A lone tryptophan, set in a helix just ahead of an aspartate and a glutamate, marks the site on this putative redox protein from Halovivax, a regulator of disulfide bond formation. The binder is an antibody Fv. Its structures and binding changes are all predictions from a computational model, not observations.

Target: MTNPSDADVTIDSRGATCPGPLMDLIGRVKTLDPGTTVALRTSERNSTTDVPAWLDEAGHDLVEIDEGDDEWTIYLEVT

Starting design: VH: EVQLQQSGAELVKPGASVKLSCKASGYDFDELKFYWVKQRPGQGPEWIGEISPLYDYIKFNEKFKSKATLTVDKSSSTAYIQLSSLTSEDSAVYYCSSSGLDLSTLIKYNYWGQGTTLTVSS VL: DVVMTQTPKFLLVSAGDRVTITCKASQSVGYAVAWYQQKPGQSPKLLIYYANIRFTGVPDRFTGSGYGTDFTFTISAVQAEDLAVYFCQQRSKGTSTFGGGTKLEIK

This is the structural model for those sequences.
């Protein structure tokens, strides 16, 4: 999965400061069915640590983290 | 700092029921999710289930659904497990545990009680 | 239910040795594996979560890796204080199961 548009849901949280991107993800995932793929776009490096820590507690699956120039796209699957 | 203090050892007869407690302190009780784990000597732990006061849900390992009842008492900051129709197979150490991510600090936490030994003996 | 098959069940090693413990899940659990240490007479302590992330305060000699069904926990240079039972836990699919444990003893 290498393109945000390939995910079922895309959340663009670029420009938001920590913990904004994680909070956007938490809010959206609550409404999603198992099997849904999500792309979270963030300009906060801390999201690459905070999101996996949350996915562990929430029981969702990290697919990959794609690093760009000062931005990241975090792909996950709701389980 | 969160502390989980479990009730003392129990010696009970087969067929009885027992209620074990886990008192939480040092954190907002409503934000803690509680797990219960059974561990017999020389064996791997078994996850019994979990209860979330905040989201008002309970999940069980299917093996324990008819054996265990999970409850919480918010006023005393205490989680409970009740085990029914006890047999010698229920003799074990029972742990309560709480883990999660503190959303205000973004710090992951994982706390365990000291365990309660239950002995079921005729 | 996801079955976690943990091997080996027992290790006797010398201080400074590299230890490798594996867990195999009966179906994919993504990264949702944790590793615990339980010293004699103590409650379990979390060492690794989400397959490869060290918990706060855990020394660098403890590492985890894997994805899907095959997971590895490594102690790069065992110390005498590492005497314990180690076990994996999966936390996928809304439930949890543990491996059977590995008892580590040091000569």
């Amino acid at each position: 999965m290498t393109n945000p548009s390939d995910a079922d849901v895309t959340i663009d949280s670029r420009g938001a400061t920590c913990p904004g991107p994680l909070m956007d993800l938490i809010g959206r995932v609550k409404t999603l069915d198992p099997g849904t793929t999500v792309a979270l776009r963030t300009s906060e490096r801390n999201s690459t640590t905070d999101v996996p820590a949350w996915l562990d507690e929430a029981g969702h699956d990290l697919v990959e983290i794609d690093e760009g120039d000062d931005e990241w796209t975090i792909y996950l699957e709701v389980t | 700092e969160v502390q989980l203090q479990q009730s003392g050892a129990e010696l009970v007869k087969p067929g009885a029921s027992v209620k074990l407690s886990c008192k939480a302190s040092g954190y907002d009780f409503d934000e803690l999710k509680f797990y219960w784990v059974k561990q017999r000597p020389g064996q791997g732990p078994e996850w019994i289930g979990e209860i979330s006061p905040l989201y008002d849900y309970i999940k069980f390992n299917e093996k324990f659904k008819s054996k265990a009842t999970l409850t919480v008492d918010k006023s005393s900051s205490t989680a409970y497990i009740q085990l029914s129709s006890l047999t010698s197979e229920d003799s074990a150490v029972y742990y309560c545990s709480s883990s999660g991510l503190d959303l205000s600090t973004l710090i992951k936490y994982n706390y365990w009680g000291q365990g309660t030994t239950l002995t079921v003996s005729s | 239910d996801v079955v976690m098959t943990q091997t080996p069940k027992f290790l006797l090693v010398s201080a400074g040795d590299r230890v490798t413990i594996t867990c195999k899940a009966s179906q994919s659990v993504g990264y949702a594996v944790a590793w615990y240490q339980q010293k004699p007479g103590q409650s379990p302590k979390l060492l690794i979560y989400y397959a490869n992330i060290r918990f706060t305060g855990v020394p660098d000699r403890f590492t985890g890796s894997g994805y899907g069904t095959d997971f590895t926990f490594t102690i790069s240079a065992v110390q005498a204080e590492d005497l314990a039972v180690y076990f994996c836990q999966q936390r996928s699919k809304g439930t949890s199961t543990f491996g059977g444990g590995t008892k580590l003893e040091i000569k």

HC and LC mark the antibody's heavy and light chains, each numbered sequentially, and residues without a chain label belong to the target. Initially, HC L101 rests on A53 and W54, while HC K108 and LC R91 form salt bridges with D56 and E57. LC Y50 lies against P52, L55, D56 and L62. This design begins as the running best, which each mutant is built on and compared with.

HC S99R+L106N+K108R greatly reduces predicted binding. These CDR-H3 edits enlarge a serine near E57, put a polar group where leucine met P19 and D50, and reshape the charge facing D56 and E57. The mutant cannot be placed reliably, so its own contacts are unknown.

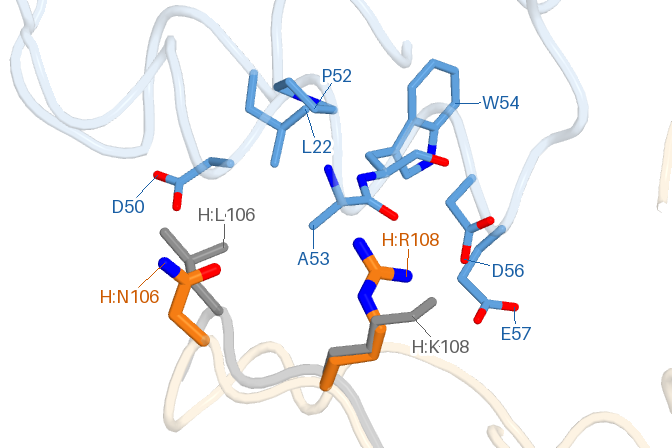
HC L106N+K108R overlaid on the earlier pose near D50, D56 and E57, with old side chains gray, new ones orange and target residues blue. Dashes in these pictures mark polar contacts in a single prediction; the text follows the consensus of the predictions, so the two can differ.

With HC L101I+L103F and LC Y31F, predicted binding falls sharply. The original residues lay against A53 and W54, M23 and I26, and L62, respectively. All the replacements are hydrophobic, so shape may matter, but no dependable pose emerges to confirm this.

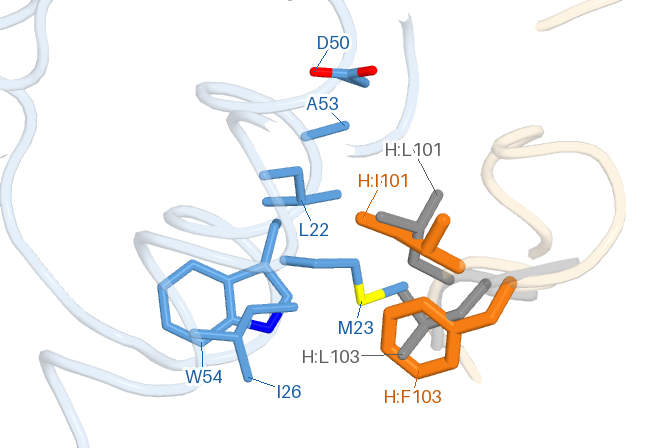
HC L101I+L103F beside M23, I26, A53 and W54.

HC G100A with LC G30R+K93G improves predicted binding and becomes the running best. In CDR-L1, LC R30 reaches V63 and forms a salt bridge with E77, where glycine only grazed D61. LC G93 makes little contact, and HC A100 loses glycine's backbone hydrogen bond to E57.

The pose also shifts: HC K33 now hydrogen-bonds to the D56 backbone and HC Y55 to W54, while HC L106 leaves P19 and LC Y50 loses its bond to the L62 backbone. Arginine suits this acidic surface, but the edits share the credit.

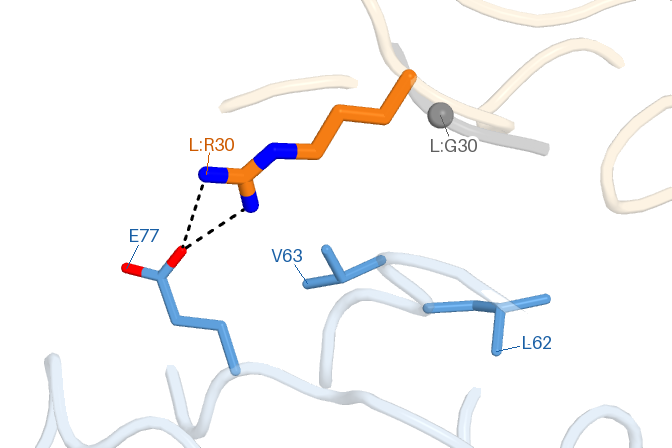
LC G30R near L62, V63 and E77, with the old binder overlaid on the new pose.

Predicted binding drops steeply for HC L106P with LC Y31P+Y50R. No reliable pose is found. The prolines constrain loops that touched D50 and the L62–E64 strand, and arginine replaces a ring lying on P52, D56 and L62. Any of these could be costly.

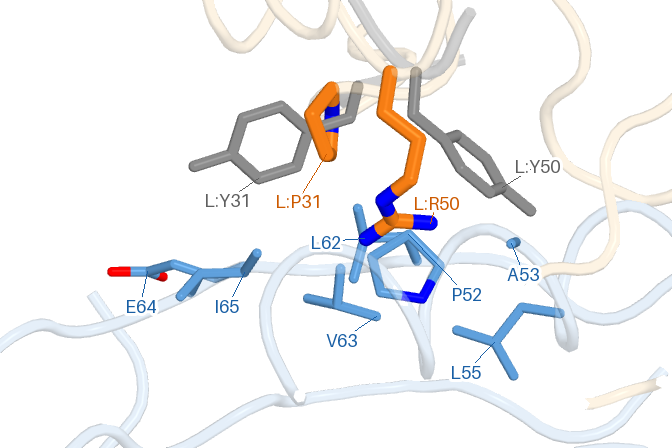
LC Y31P+Y50R overlaid on the earlier pose near P52, L55, L62 and E64.

HC K33H+A100R with LC R30W also leaves predicted binding much reduced. Histidine is shorter than the lysine that reached the D56 and E57 backbone, arginine adds bulk beside E57, and tryptophan cannot form a salt bridge with E77. With the placement uncertain, these remain possible causes.

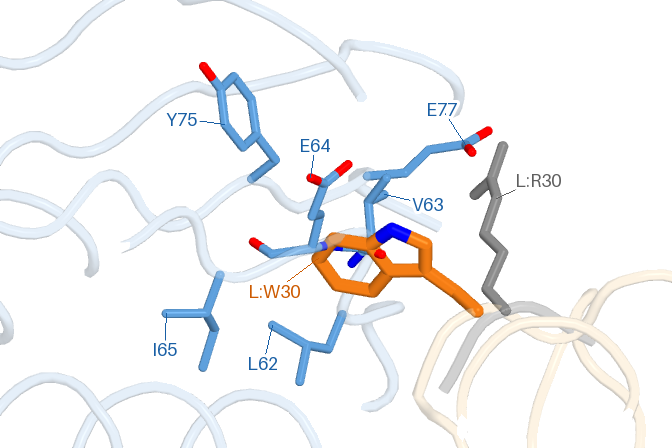
LC R30W overlaid on the earlier pose near V63 and E77.

Combining HC S52R+L106I with LC Y31F brings a large reduction in predicted binding. The edits add a long side chain near E57, change the branching against D50 and remove a hydroxyl beside L62–E64. The model settles on no pose, leaving the cause open.

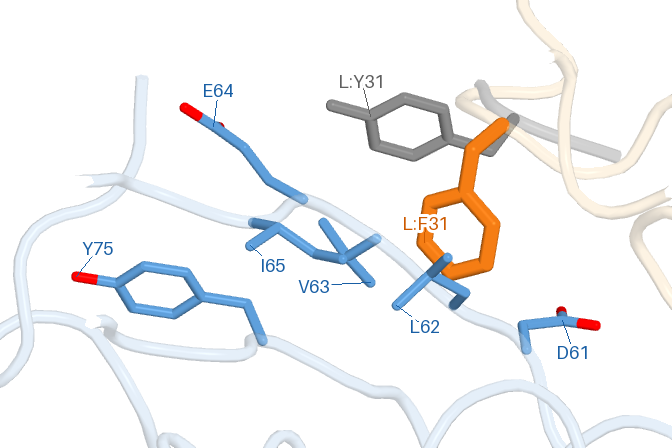
LC Y31F overlaid on the earlier pose near L62, V63 and E64.

For HC K33H+S99Y with LC R91K, predicted binding is far lower. HC K33 and HC S99 had hydrogen-bonded to E57, and LC R91 had paired with D56. The new arrangement is unresolved, but this acidic pair may need particular geometry from its partners.

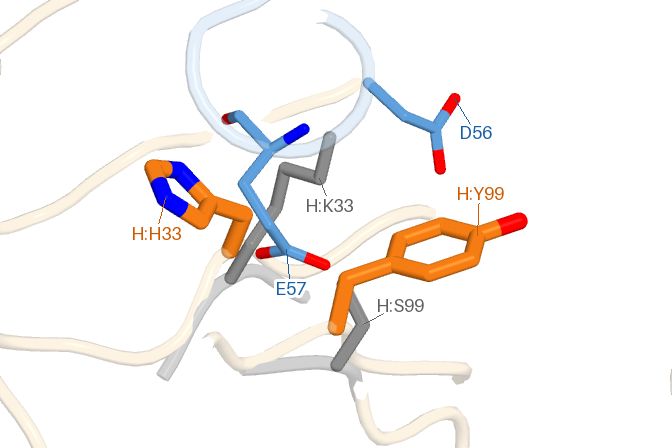
HC K33H+S99Y overlaid on the earlier pose beside D56 and E57.

HC D30T leaves predicted binding essentially unchanged. Neither residue at this CDR-H1 position touches the target consistently. Elsewhere, HC K59 loses a hydrogen bond to T79 and HC L101 loses contact with E57, at no evident cost. The edit is not kept.

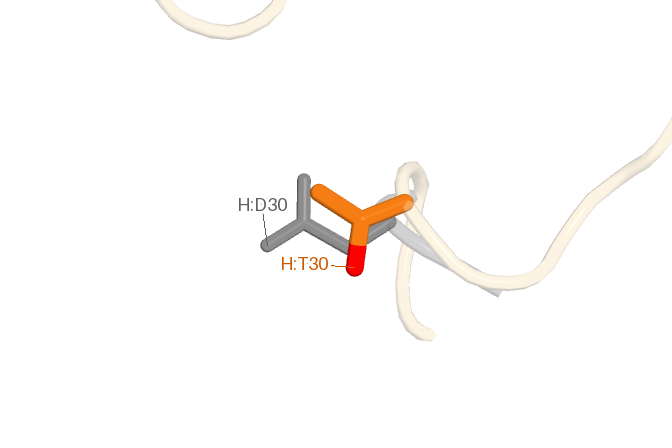
HC D30T, with no target residue close enough to draw.

HC Y55E reduces predicted binding heavily. This CDR-H2 tyrosine hydrogen-bonded to W54 and covered W54, E57 and A58, whereas glutamate makes no lasting contact. HC K33 and HC Y57 also lose bonds to the target backbone. Losing the ring probably hurts, and a negative charge near E57 may add repulsion.

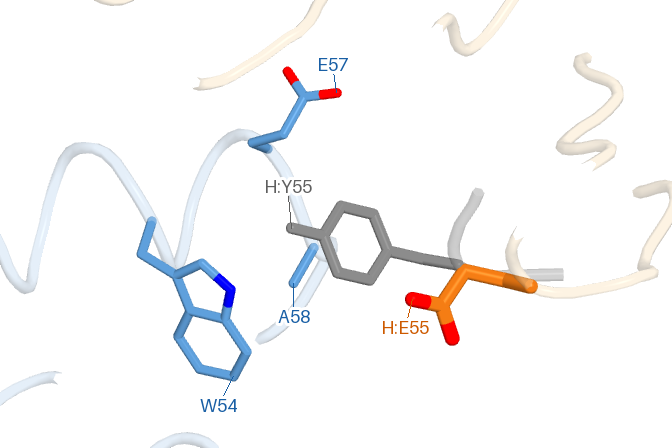
HC Y55E beside W54, E57 and A58.

A large loss in predicted binding follows HC L101N with LC Y31I+Y49A. Asparagine replaces hydrophobic contact with A53 and W54, and rings disappear from beside L62–E64 and from A53 and D56. Poorer packing is plausible, though there is no trustworthy pose to inspect.

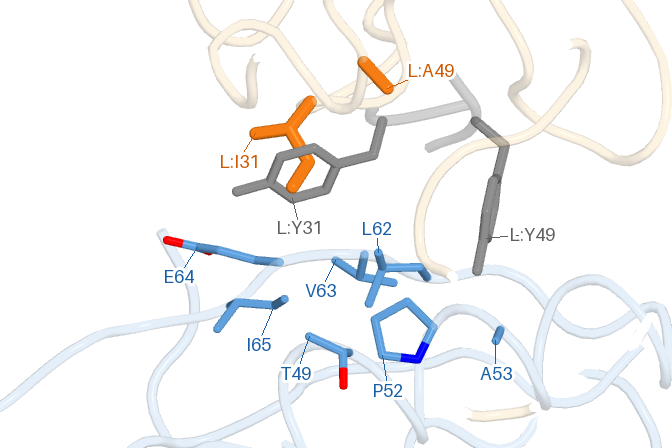
LC Y31I+Y49A near A53, L62, V63 and E64.

Predicted binding is reduced by HC L106G. Leucine lay against D50, and glycine has no side chain to take its place. HC A100 gains a backbone hydrogen bond to E57, but that does not compensate. The leucine probably supplies useful packing, loop support or both.

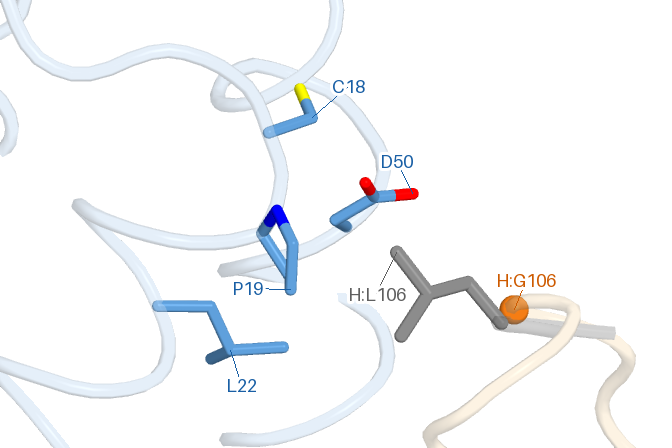
HC L106G near P19, L22 and D50.

HC Y57F+S99F with LC Y49F cuts predicted binding severely. The heavy-chain edits remove hydroxyls from residues that hydrogen-bonded to E57, and one swaps a small side chain for a ring. The light-chain edit alters a framework residue against A53 and D56. No pose is secure enough to separate their effects.

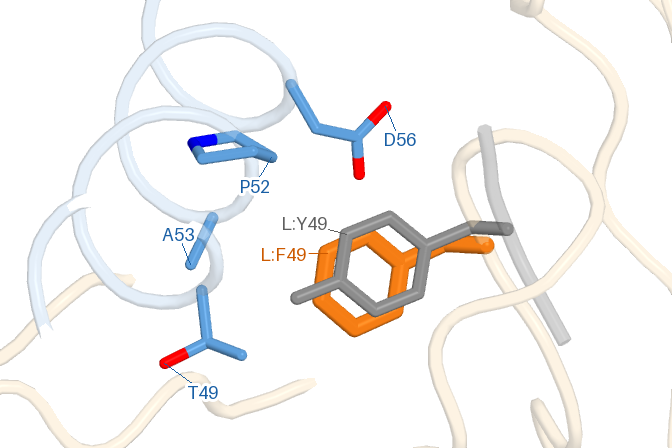
LC Y49F near P52, A53 and D56.

Under HC Y35G+Y55G+S99Y, predicted binding is greatly reduced. The glycines remove a ring that grazed D56 and the ring covering W54, and the new contacts cannot be determined. Every mutant that enlarges HC S99 has fared badly, suggesting limited room, although each carried other edits.

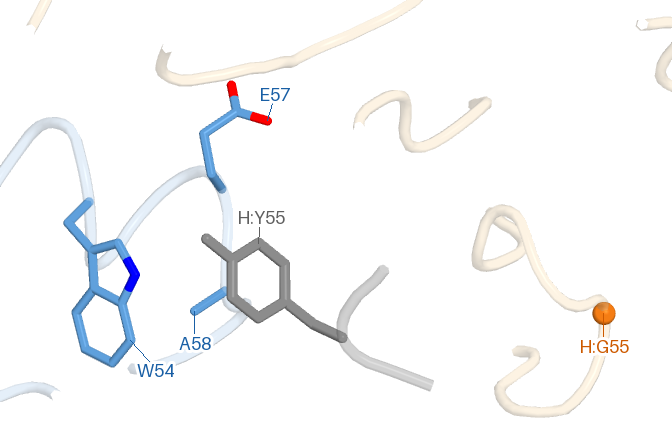
HC Y55G overlaid on the earlier pose near W54, E57 and A58.

On its own, HC Y57F makes no appreciable difference to predicted binding. Phenylalanine gives up the hydrogen bond to the E57 backbone but stays against A58 and G59, while HC A100 gains a backbone bond to E57. The hydroxyl seems dispensable, which points to the other edits in the earlier combination. The running best keeps tyrosine.

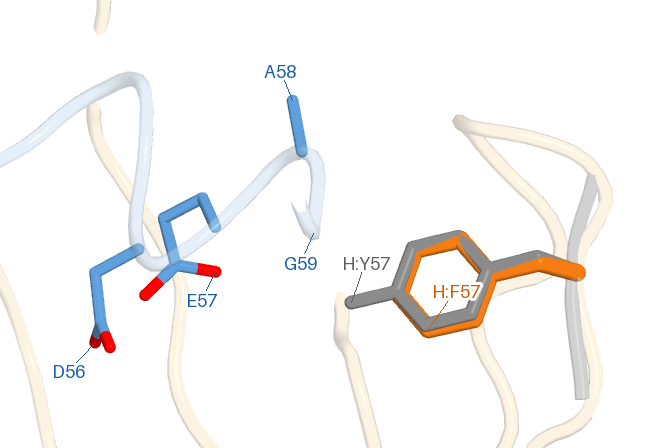
HC Y57F beside E57, A58 and G59.

HC N110Y improves predicted binding and is carried forward. Neither asparagine nor tyrosine at this CDR-H3 position makes sustained contact with the target, so the contacts do not explain the gain.

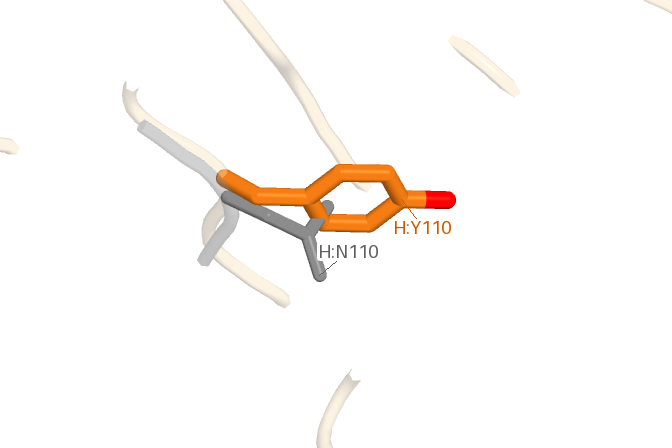
HC N110Y, with no target residue within drawing range.

HC Y57T with LC Y31F+I53L lowers predicted binding. Threonine loses the contacts with E57, A58 and G59, and hydrogen bonds from HC K33 and HC Y55 go too. LC F31 still lies on L62, trading E64 for V63, and LC L53 stays on P52. Since phenylalanine was tolerated at HC 57, the missing ring is a likely cause, though it is not isolated here.

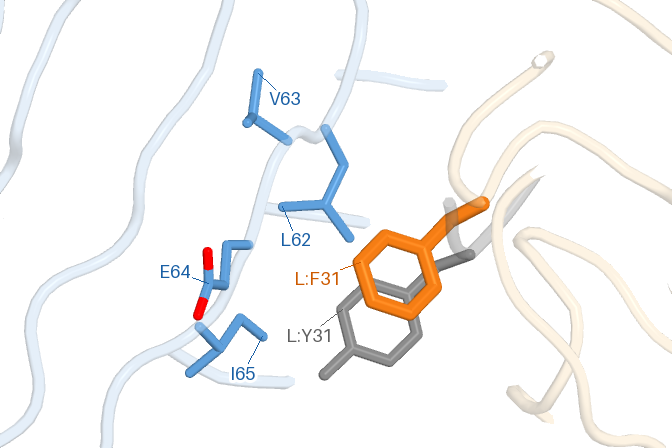
LC Y31F beside L62, V63 and E64.

Predicted binding improves with HC P53L+I58L+L101F and LC A51V, making this the running best. HC F101 keeps leucine's contacts with A53, W54 and E57 and extends to L22 and D50. A broader ring plausibly fills this patch better. The other edited residues have no stable target contact, but may contribute indirectly.

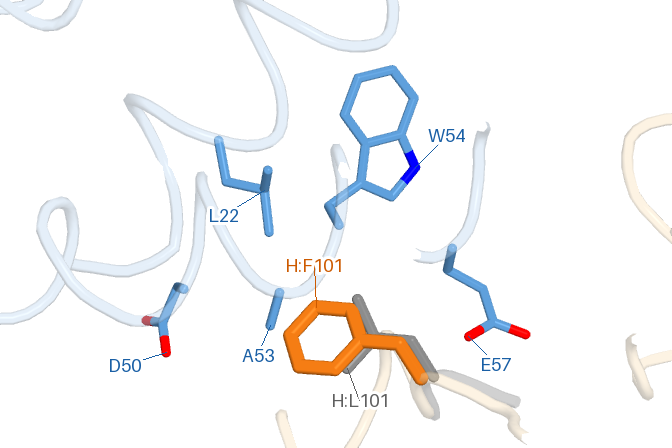
HC L101F among L22, D50, A53, W54 and E57.

HC S52R+Y55N+F101V with LC S92N sends predicted binding far down. HC N55 no longer holds the target and HC V101 retains only E57, so both rings leave W54. HC R52 merely brushes E57 and A58, and LC N92, like serine, only skims D61. Uncovering W54 probably explains much of the loss.

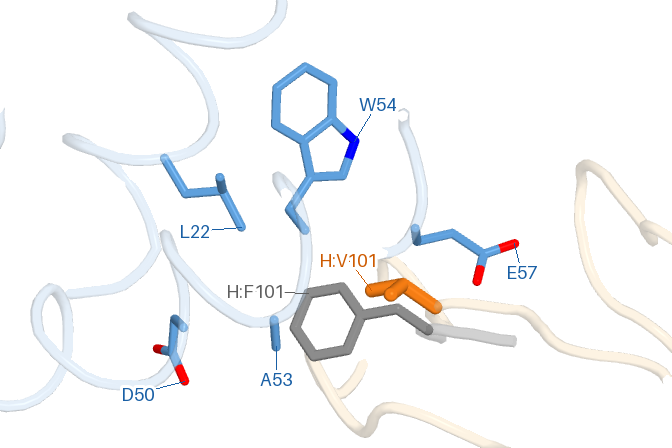
HC F101V near L22, A53, W54 and E57.

The best design overall carries HC P53L+I58L+G100A+L101F+N110Y and LC G30R+A51V+K93G. Its predicted binding is greatly improved over the start, and its interface is modelled with confidence.

Final design: VH: EVQLQQSGAELVKPGASVKLSCKASGYDFDELKFYWVKQRPGQGPEWIGEISLLYDYLKFNEKFKSKATLTVDKSSSTAYIQLSSLTSEDSAVYYCSSSAFDLSTLIKYYYWGQGTTLTVSS VL: DVVMTQTPKFLLVSAGDRVTITCKASQSVRYAVAWYQQKPGQSPKLLIYYVNIRFTGVPDRFTGSGYGTDFTFTISAVQAEDLAVYFCQQRSGGTSTFGGGTKLEIK

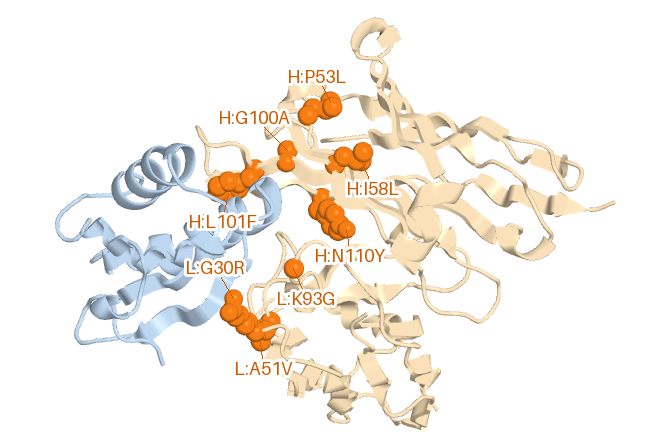
The final complex, with the target pale blue, the binder pale orange and side chains that differ from the start as orange spheres.

The predictions favor aromatic cover around W54: tyrosine at HC 55, and a large hydrophobic residue at HC 101, where the best design has phenylalanine. They also favor tyrosine or phenylalanine at HC 57 against A58 and G59, and leucine at HC 106 against D50.

The best design meets the acidic surface with HC K108 and LC R91 at D56 and E57, and LC R30 at E77, while HC K33 and the small HC S99 add hydrogen bonds around E57. LC Y31, LC Y49 and LC Y50 cover the stretch from P52 to E64, and HC L103 covers M23 and I26. Support for these positions comes only from combined edits. Tyrosine at HC 110 is favored without an evident contact.

The clearest things to avoid are glutamate at HC 55 and glycine at HC 106. More tentatively, the predictions disfavor shrinking the side chains over W54 or adding bulk at HC 99.